# Mutating a nanobody against a UPF0029 domain-containing protein

The target is a UPF0029 domain-containing protein from Burkholderiaceae.

Target sequence: MRAYTDAIANAMQSAQRVERIAYTELAIEIDYSDETRVRHWLDQHGHTLAASAYGMKVGLVVRLPASTEASARNELRDLTHGRGVFRDVE

Starting nanobody: QVQLQESGGGLVQAGGSLTLSCAVSGLTISNYAMGWFRQAPGKEREFVAAIVVRVGWRYYTDSVKGRFTISRDNAKNTVFLQMNSLKPEDTAVYYCAAVPFRVGLPVDREGEYDYWGQGTQVTVSS

The predicted pose of the binder on its target:
């Protein structure tokens, strides 16, 4: 009984040390002409759209793994031909 | 209870300036889009400006671009509308409004906004 219970507790503690993905939010303003390409990019990478706003431009808040933020910024900049403007999320 | 209280309206000469304030209680503006709308006598209420507070995205109707600036002070839970180079056509009751920031938010649609202030009168004399 005790040895079996201890093995389960150790396994649960080891599972708690399994990699945890840290997420961040990336905010970008884009032209309407870029929206379809950016949304396709989100789908290709499995990133989620946390929020968005529409007016003179399209504002997108993307939730993605923190480890991918730098590459995502570069890819989105290239995808929007430099028109995309990034903002800090507060 | 959510309350939006506009202030700062008044009578001003054409070319002058005014700053409107919208003090908010009962919600935290950082989770909201905050808008200014105006209604002139005999006209429908129209969009003026909005800010998505958390990210700082700012939107303006064409007739006020370059003259009006929307801003916020999160510590005071307050939104501002700085109005410069005022014209008689800017005469209206100005309303502050709030809507939760979400996916697919068209910030310039009054029907999207959940909370409204009572309005403050701005009169621009020629």
């Amino acid at each position: 009984m005790r040895a079996y219970t201890d093995a389960i507790a150790n396994a649960m503690q080891s599972a708690q040390r399994v990699e945890r993905i840290a997420y961040t939010e990336l905010a970008i303003e884009i032209d309407y002409s870029d929206e379809t390409r950016v949304r396709h990019w989100l789908d290709q990478h499995g990133h989620t759209l946390a929020a968005s706003a529409y007016g003179m431009k399209v504002g997108l808040v993307v939730r993605l793994p923190a480890s991918t933020e730098a590459s995502a910024r570069n890819e989105l900049r290239d995808l929007t031909h430099g028109r995309g403007v990034f903002r800090d999320v507060e | 209870q959510v309350q939006l209280q506009e202030s700062g309206g008044g009578l001003v000469q054409a070319g002058g300036s005014l700053t409107l304030s919208c003090a908010v209680s009962g919600l935290t503006i950082s989770n909201y889009a905050m808008g200014w709308f105006r209604q002139a006598p005999g006209k429908e209420r129209e969009f003026v400006a909005a800010i998505v507070v958390r990210v700082g995205w700012r939107y303006y109707t064409d007739s006020v671009k370059g003259r009006f600036t929307i801003s916020r002070d999160n510590a005071k839970n307050t939104v501002f509308l700085q109005m410069n180079s005022l014209k008689p056509e800017d005469t209206a009751v100005y309303y502050c409004a709030a809507v939760p920031f979400r996916v697919g938010l068209p910030v310039d649609r009054e029907g999207e906004y959940d909370y409204w202030g009572q309005g403050t009168q701005v009169t621009v004399s020629s």

Every structure and binding outcome here comes from computational prediction, not from measurement.

## 1. Leu105Phe

In the binder's CDR3, Leu105 forms backbone hydrogen bonds with target strand residues Ser52 and Tyr54. Is Leu105Phe harmful or helpful?

Very harmful, the prediction suggests. The mutant has no reliable bound position, so the starting design remains the current lead. A bulky ring may be hard to fit where the two backbones pair.

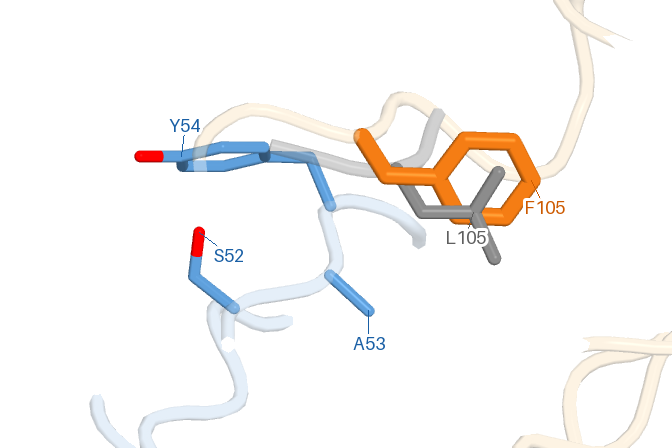
Leu105Phe beside target Ser52, Ala53 and Tyr54, with the old side chain gray, the new one orange and target residues blue. Dashes in these pictures mark polar contacts in a single prediction; the discussion ignores those that don't recur across predictions.

## 2. Phe101Tyr and Gly104Thr

CDR3's Phe101 rests against target Ala51, Ser52 and Val61, while binder Gly104 hydrogen-bonds to that same serine. Is Phe101Tyr with Gly104Thr better, worse or a tie?

Far worse, as modelled, and no convincing complex emerges. Threonine may crowd the close approach that glycine allows, though the added tyrosine hydroxyl could share the blame.

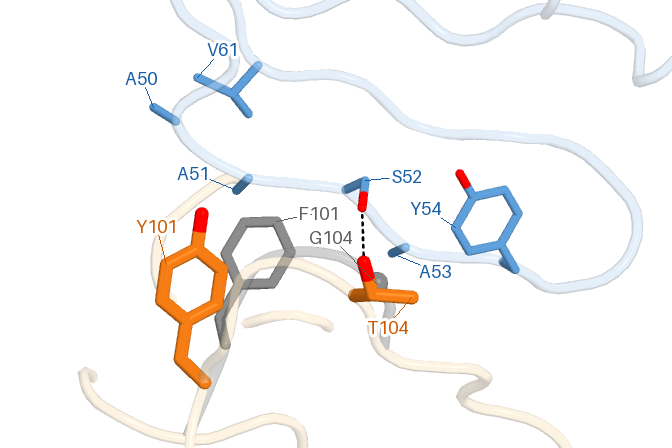
Phe101Tyr and Gly104Thr near target Ala50 through Tyr54 and Val61.

## 3. Arg54Leu

CDR2's Arg54 forms a salt bridge with target Glu25, touches target Val89 and Glu90, and pairs with the latter's backbone. What would you expect from Arg54Leu?

Expect much weaker binding. The mutant cannot be placed on the target with confidence, plausibly because leucine has no positive charge to offer Glu25.

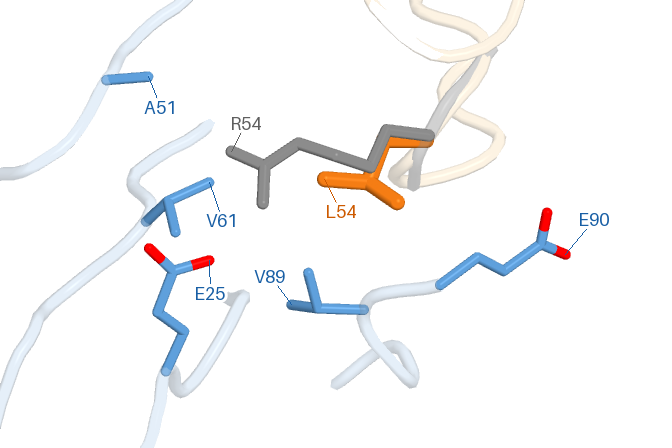
Arg54Leu laid onto the current lead's pose, near target Glu25, Val89 and Glu90.

## 4. Arg54Val

Arg54Val replaces the same binder arginine, the partner of target Glu25, with a short, branched side chain. Is that a gain or a loss?

Seemingly a large loss in predicted binding, again without a dependable pose. Both hydrophobic replacements fail, suggesting that this site needs arginine's charge and reach.

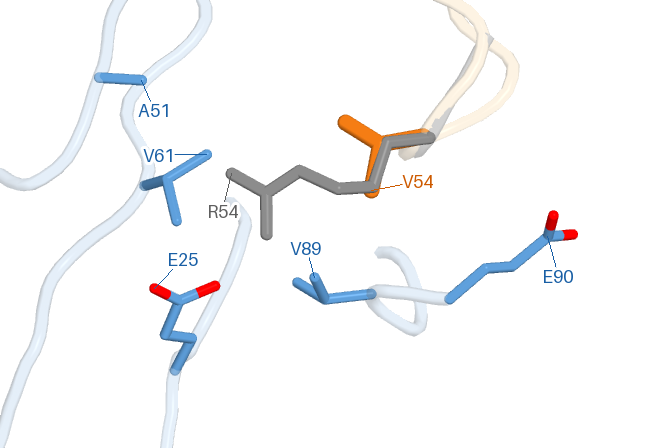
Arg54Val superimposed on the current lead's pose, near target Glu25, Val89 and Glu90.

## 5. Gly104Ser and Leu105Val

Binder Gly104 and Leu105 both bond to the backbone of target Ser52, and the leucine also to target Tyr54. Can you order Gly104Ser with Leu105Val without worrying about losing binding?

No, predicted binding drops sharply, and no trustworthy arrangement appears. Both mutants lacking this glycine fare very badly, hinting that a side chain is unwelcome there, but neither tests that change alone.

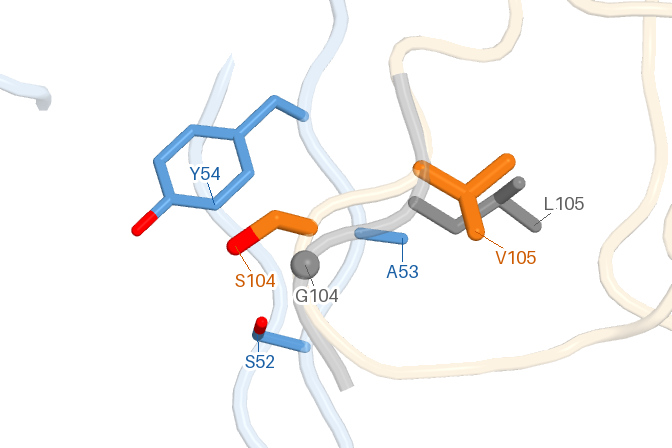
Gly104Ser and Leu105Val alongside target Ser52, Ala53 and Tyr54.

## 6. Phe101Tyr and Leu105Ala

Binder Phe101 covers target Ala51, Ser52 and Val61, and binder Leu105 pairs with target Ser52 and Tyr54. Does Phe101Tyr with Leu105Ala make the nanobody stickier?

No, it is predicted to be less sticky. The tyrosine keeps only target Ala51, and the alanine merely grazes the strand. Binder Arg102 loses its backbone bond to target Ser52, and binder Arg54 its packing against target Glu90, although binder Trp57 reaches target Arg87. The strand pairing seems to loosen, and either mutation could be responsible.

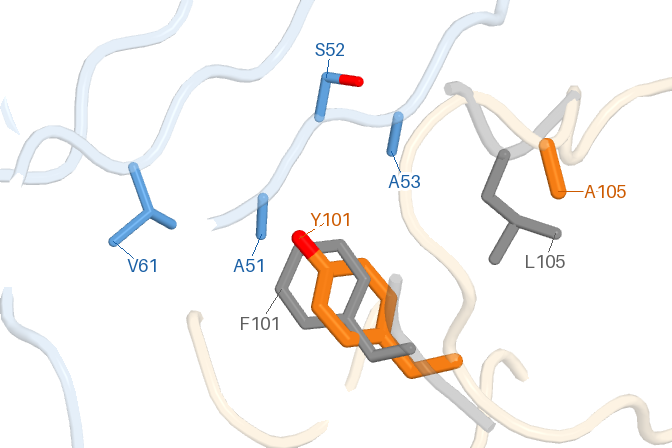
Phe101Tyr and Leu105Ala with target Ala51, Ser52, Ala53 and Val61.

## 7. Trp57Phe

CDR2's Trp57 lies across the target's strands, touching Ala27, Glu29, Ala53, Gly59, Leu60 and Val61. Is Trp57Phe harmful or helpful?

Helpful, according to the prediction, and this mutant becomes the current lead. The new ring gives up target Ala53 but adds Ile28 and Arg87. Binder Tyr59 now touches that alanine and hydrogen-bonds to its backbone, while binder Arg54 loses packing against target Val89 and Glu90. The smaller ring probably preserves a flat contact surface while letting the tyrosine settle closer.

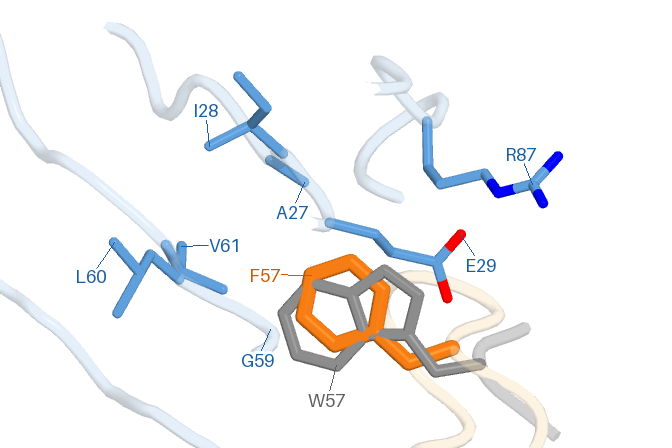
Trp57Phe among target Ala27 through Glu29, Gly59 through Val61, and Arg87.

## 8. Arg102Tyr

CDR3's Arg102 shares a backbone hydrogen bond with target Ser52. Would you tag Arg102Tyr as better, worse or a tie?

Worse, by computation. The bond survives, and binder framework residue Lys65 gains contact with target Met56, so the contacts do not explain the decline.

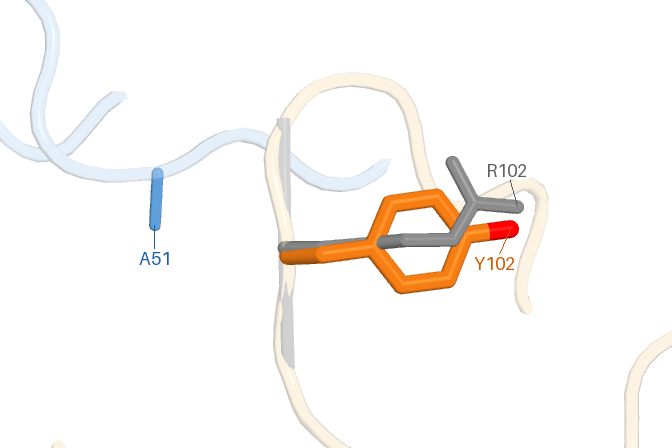
Arg102Tyr near target Ala51.

## 9. Pro106Arg

CDR3's Pro106 only brushes target Tyr54. What would you expect from Pro106Arg?

Expect stronger binding, probably, and the mutation joins Trp57Phe in the current lead. Arginine also just skims that tyrosine, while binder Tyr59 gains contact with target Lys57. The benefit may be indirect, since removing proline's ring could relax the loop between residues that pair with the target strand.

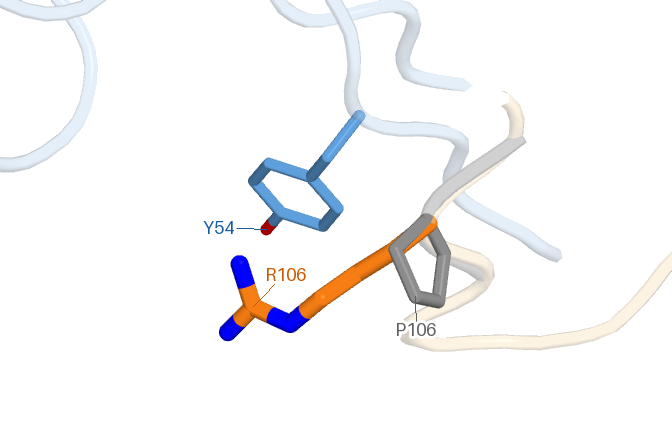
Pro106Arg beside target Tyr54.

## 10. Tyr59Lys

CDR2's Tyr59 now touches target Ala53, Gly55 and Lys57 and hydrogen-bonds to the alanine's backbone. Is Tyr59Lys a gain or a loss?

A heavy loss in the model, which finds no credible binding position. Lysine lacks both the ring and the hydroxyl, and its charge may repel target Lys57.

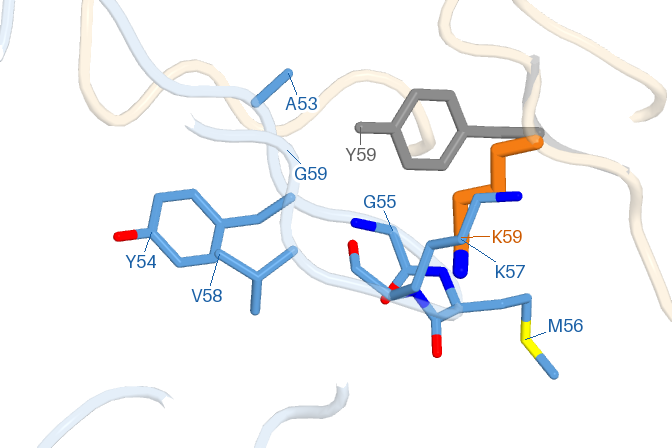
Tyr59Lys laid onto the current lead's pose, along target Ala53 through Gly59.

## 11. Val55Ile

CDR2's Val55 nestles among target Ala27, Val61 and Val89. Can you order the conservative Val55Ile without risking binding?

No, binding is predicted to fall steeply, and the mutant's placement becomes uncertain. This hydrophobic patch may be too snug to take an extra carbon without disturbing the fit.

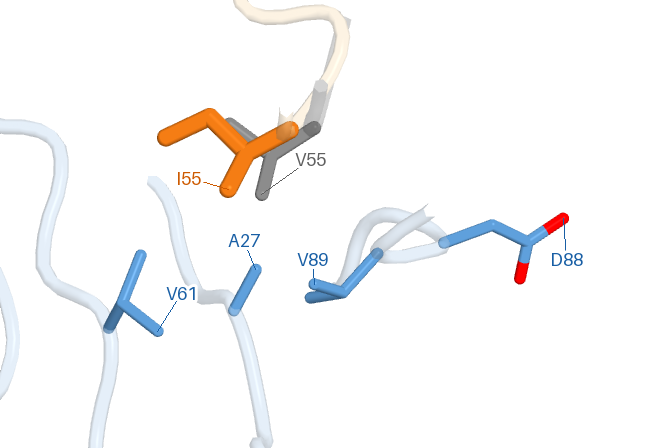
Val55Ile with target Ala27, Val61, Asp88 and Val89.

## 12. Asp108Tyr

CDR3's Asp108 makes only glancing contact with target Tyr54 and Gly55. Does Asp108Tyr make the binder stickier?

No, far less sticky in the prediction. The new ring does settle against both residues, but binder Tyr59 loses target Lys57. The added packing apparently cannot replace something aspartate supplies, perhaps support for the loop's shape.

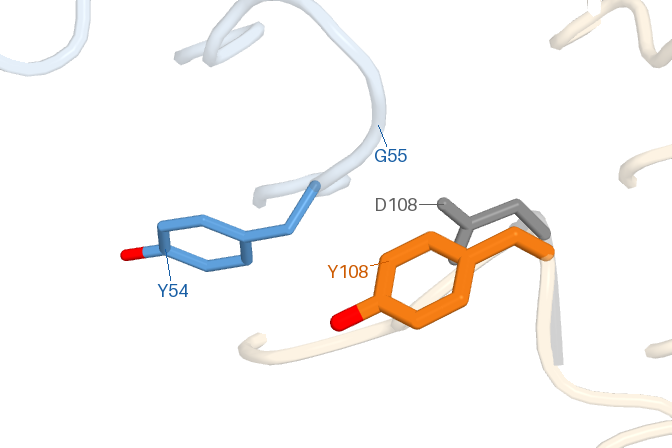
Asp108Tyr next to target Tyr54 and Gly55.

## 13. Asp108Asn

Asp108Asn keeps the size of the binder residue skirting target Tyr54 and Gly55 but removes its charge. Is that harmful or helpful?

Very harmful to modelled binding. Asparagine grazes only target Tyr54, and binder Tyr59 again loses target Lys57, although binder Arg54 regains target Val89. Since large and small neutral replacements both fail, the negative charge probably matters, even without an evident partner on the target.

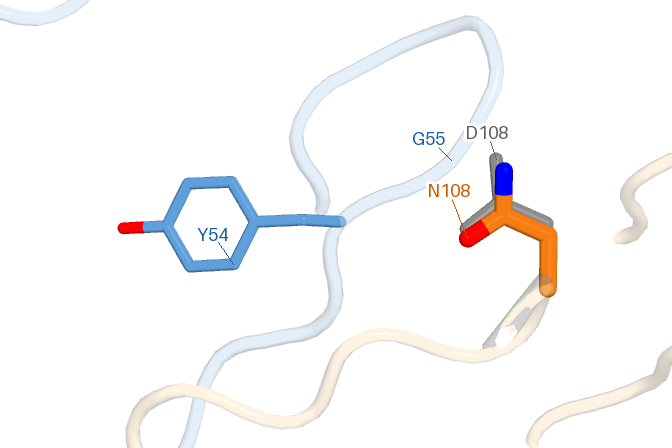
Asp108Asn next to target Tyr54 and Gly55.

## 14. Phe101Trp

CDR3's Phe101 still sits against target Ala51, Ser52 and Val61. Is Phe101Trp better, worse or a tie?

Much worse, as predicted. Tryptophan retains the alanine and valine contacts but loses the serine. The larger ring may fit this surface poorly, though so modest a contact change only partly explains the drop.

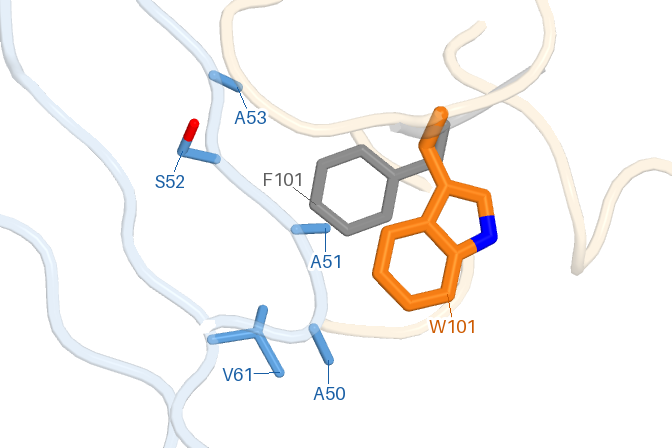
Phe101Trp with target Ala50 through Ala53 and Val61.

## 15. Arg58Ile and Pro100Lys

CDR2's Arg58 hydrogen-bonds through its backbone to target Lys57, while CDR3's Pro100 has no lasting target contact. What would you expect from Arg58Ile with Pro100Lys?

Expect stronger binding, probably, and both mutations enter the current lead. Isoleucine keeps the backbone bond, the new lysine finds no consistent target partner, and binder Val55 loses target Val61. These contacts leave the gain unexplained. Less positive charge near target Lys57 or a freer CDR3 might help, but neither mutation is tested alone.

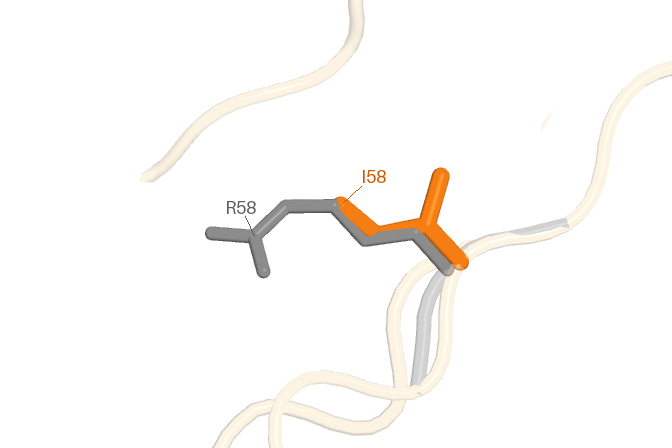
Arg58Ile, with no target residue close enough to be drawn.

## 16. Phe57Ile and Ile58Thr

Binder Phe57 spans target Ala27 through Glu29, Gly59 through Val61, and Arg87, while binder Ile58 bonds to target Lys57. Is Phe57Ile with Ile58Thr a gain or a loss?

Seemingly a loss in computed binding. Threonine preserves the backbone bond, but the new isoleucine reaches only target Glu29 and Arg87. Binder Val55 regains target Val61, and binder Tyr59 bonds to the backbone of target Gly59. Losing the ring's broad coverage is a plausible cause, although the threonine may contribute.

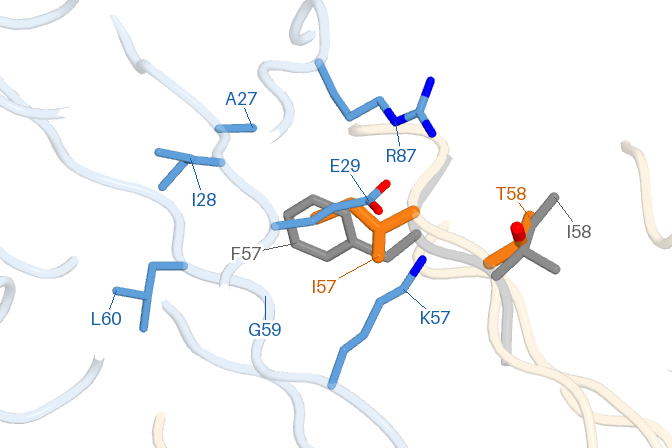
Phe57Ile and Ile58Thr near target Ala27 through Glu29, Lys57, Gly59, Leu60 and Arg87.

## 17. Val55Ile

In the current lead, binder Val55 touches target Ala27 and Val89 but no longer Val61. Can you safely order Val55Ile in this setting?

No, predicted binding again drops sharply. Isoleucine keeps target Val89 and trades Ala27 for Val61. Binder Tyr59 loses its packing against target Ala53, and binder Arg102 its backbone bond to target Ser52. The extra bulk may nudge both binding loops out of place.

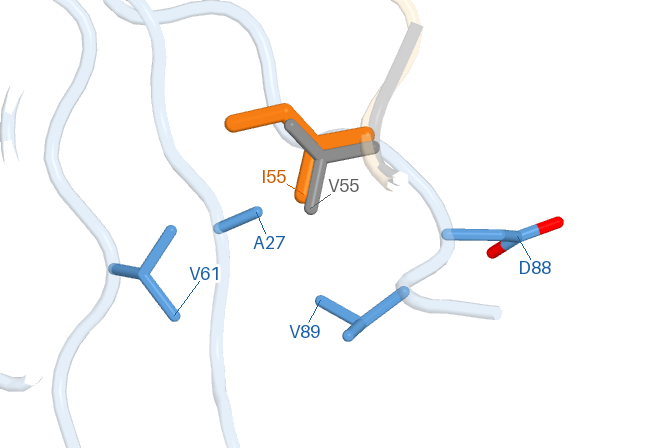
Val55Ile among target Ala27, Val61, Asp88 and Val89.

## What the target wants

The best design carries Trp57Phe, Arg58Ile, Pro100Lys and Pro106Arg, and is predicted to bind far better than the starting nanobody.

Final sequence: QVQLQESGGGLVQAGGSLTLSCAVSGLTISNYAMGWFRQAPGKEREFVAAIVVRVGFIYYTDSVKGRFTISRDNAKNTVFLQMNSLKPEDTAVYYCAAVKFRVGLRVDREGEYDYWGQGTQVTVSS

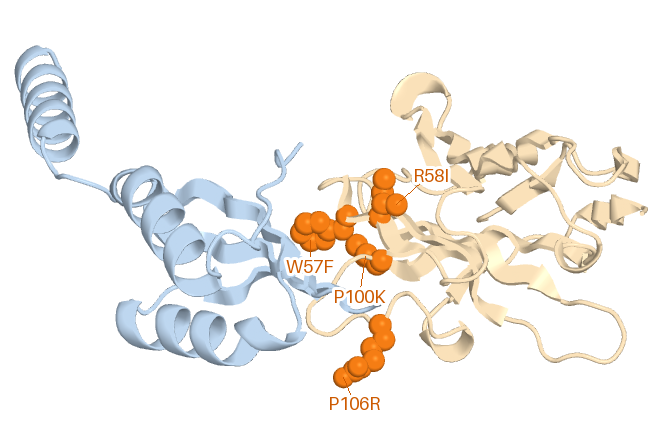
The whole final complex, with the target pale blue, the binder pale orange and side chains that differ from the start as orange spheres.

The predictions favor a CDR3 that pairs with the target strand at Ser52 and Tyr54, using the backbones of binder Arg102, Gly104, Leu105 and Val107. Side chains still seem to matter along this loop: the preferred residues are phenylalanine at 101, arginine at 102, probably glycine at 104, leucine at 105, arginine over proline at 106, and negatively charged aspartate at 108.

In CDR2, they favor a long, positive Arg54 facing target Glu25, a compact Val55, a flat phenylalanine ring at 57, and Tyr59 for both packing and hydrogen bonding. Binder framework residues Arg72 and Asn74 hold target Glu90, and binder Val103 touches target Ala51, though no mutant tests them.

The predictions argue against removing the binder's charge at 54 or 108, adding bulk at 55, 101 or 105, or replacing the ring at 59 with lysine. Even a mutation that looks conservative, or adds packing, can cost much of the modelled binding.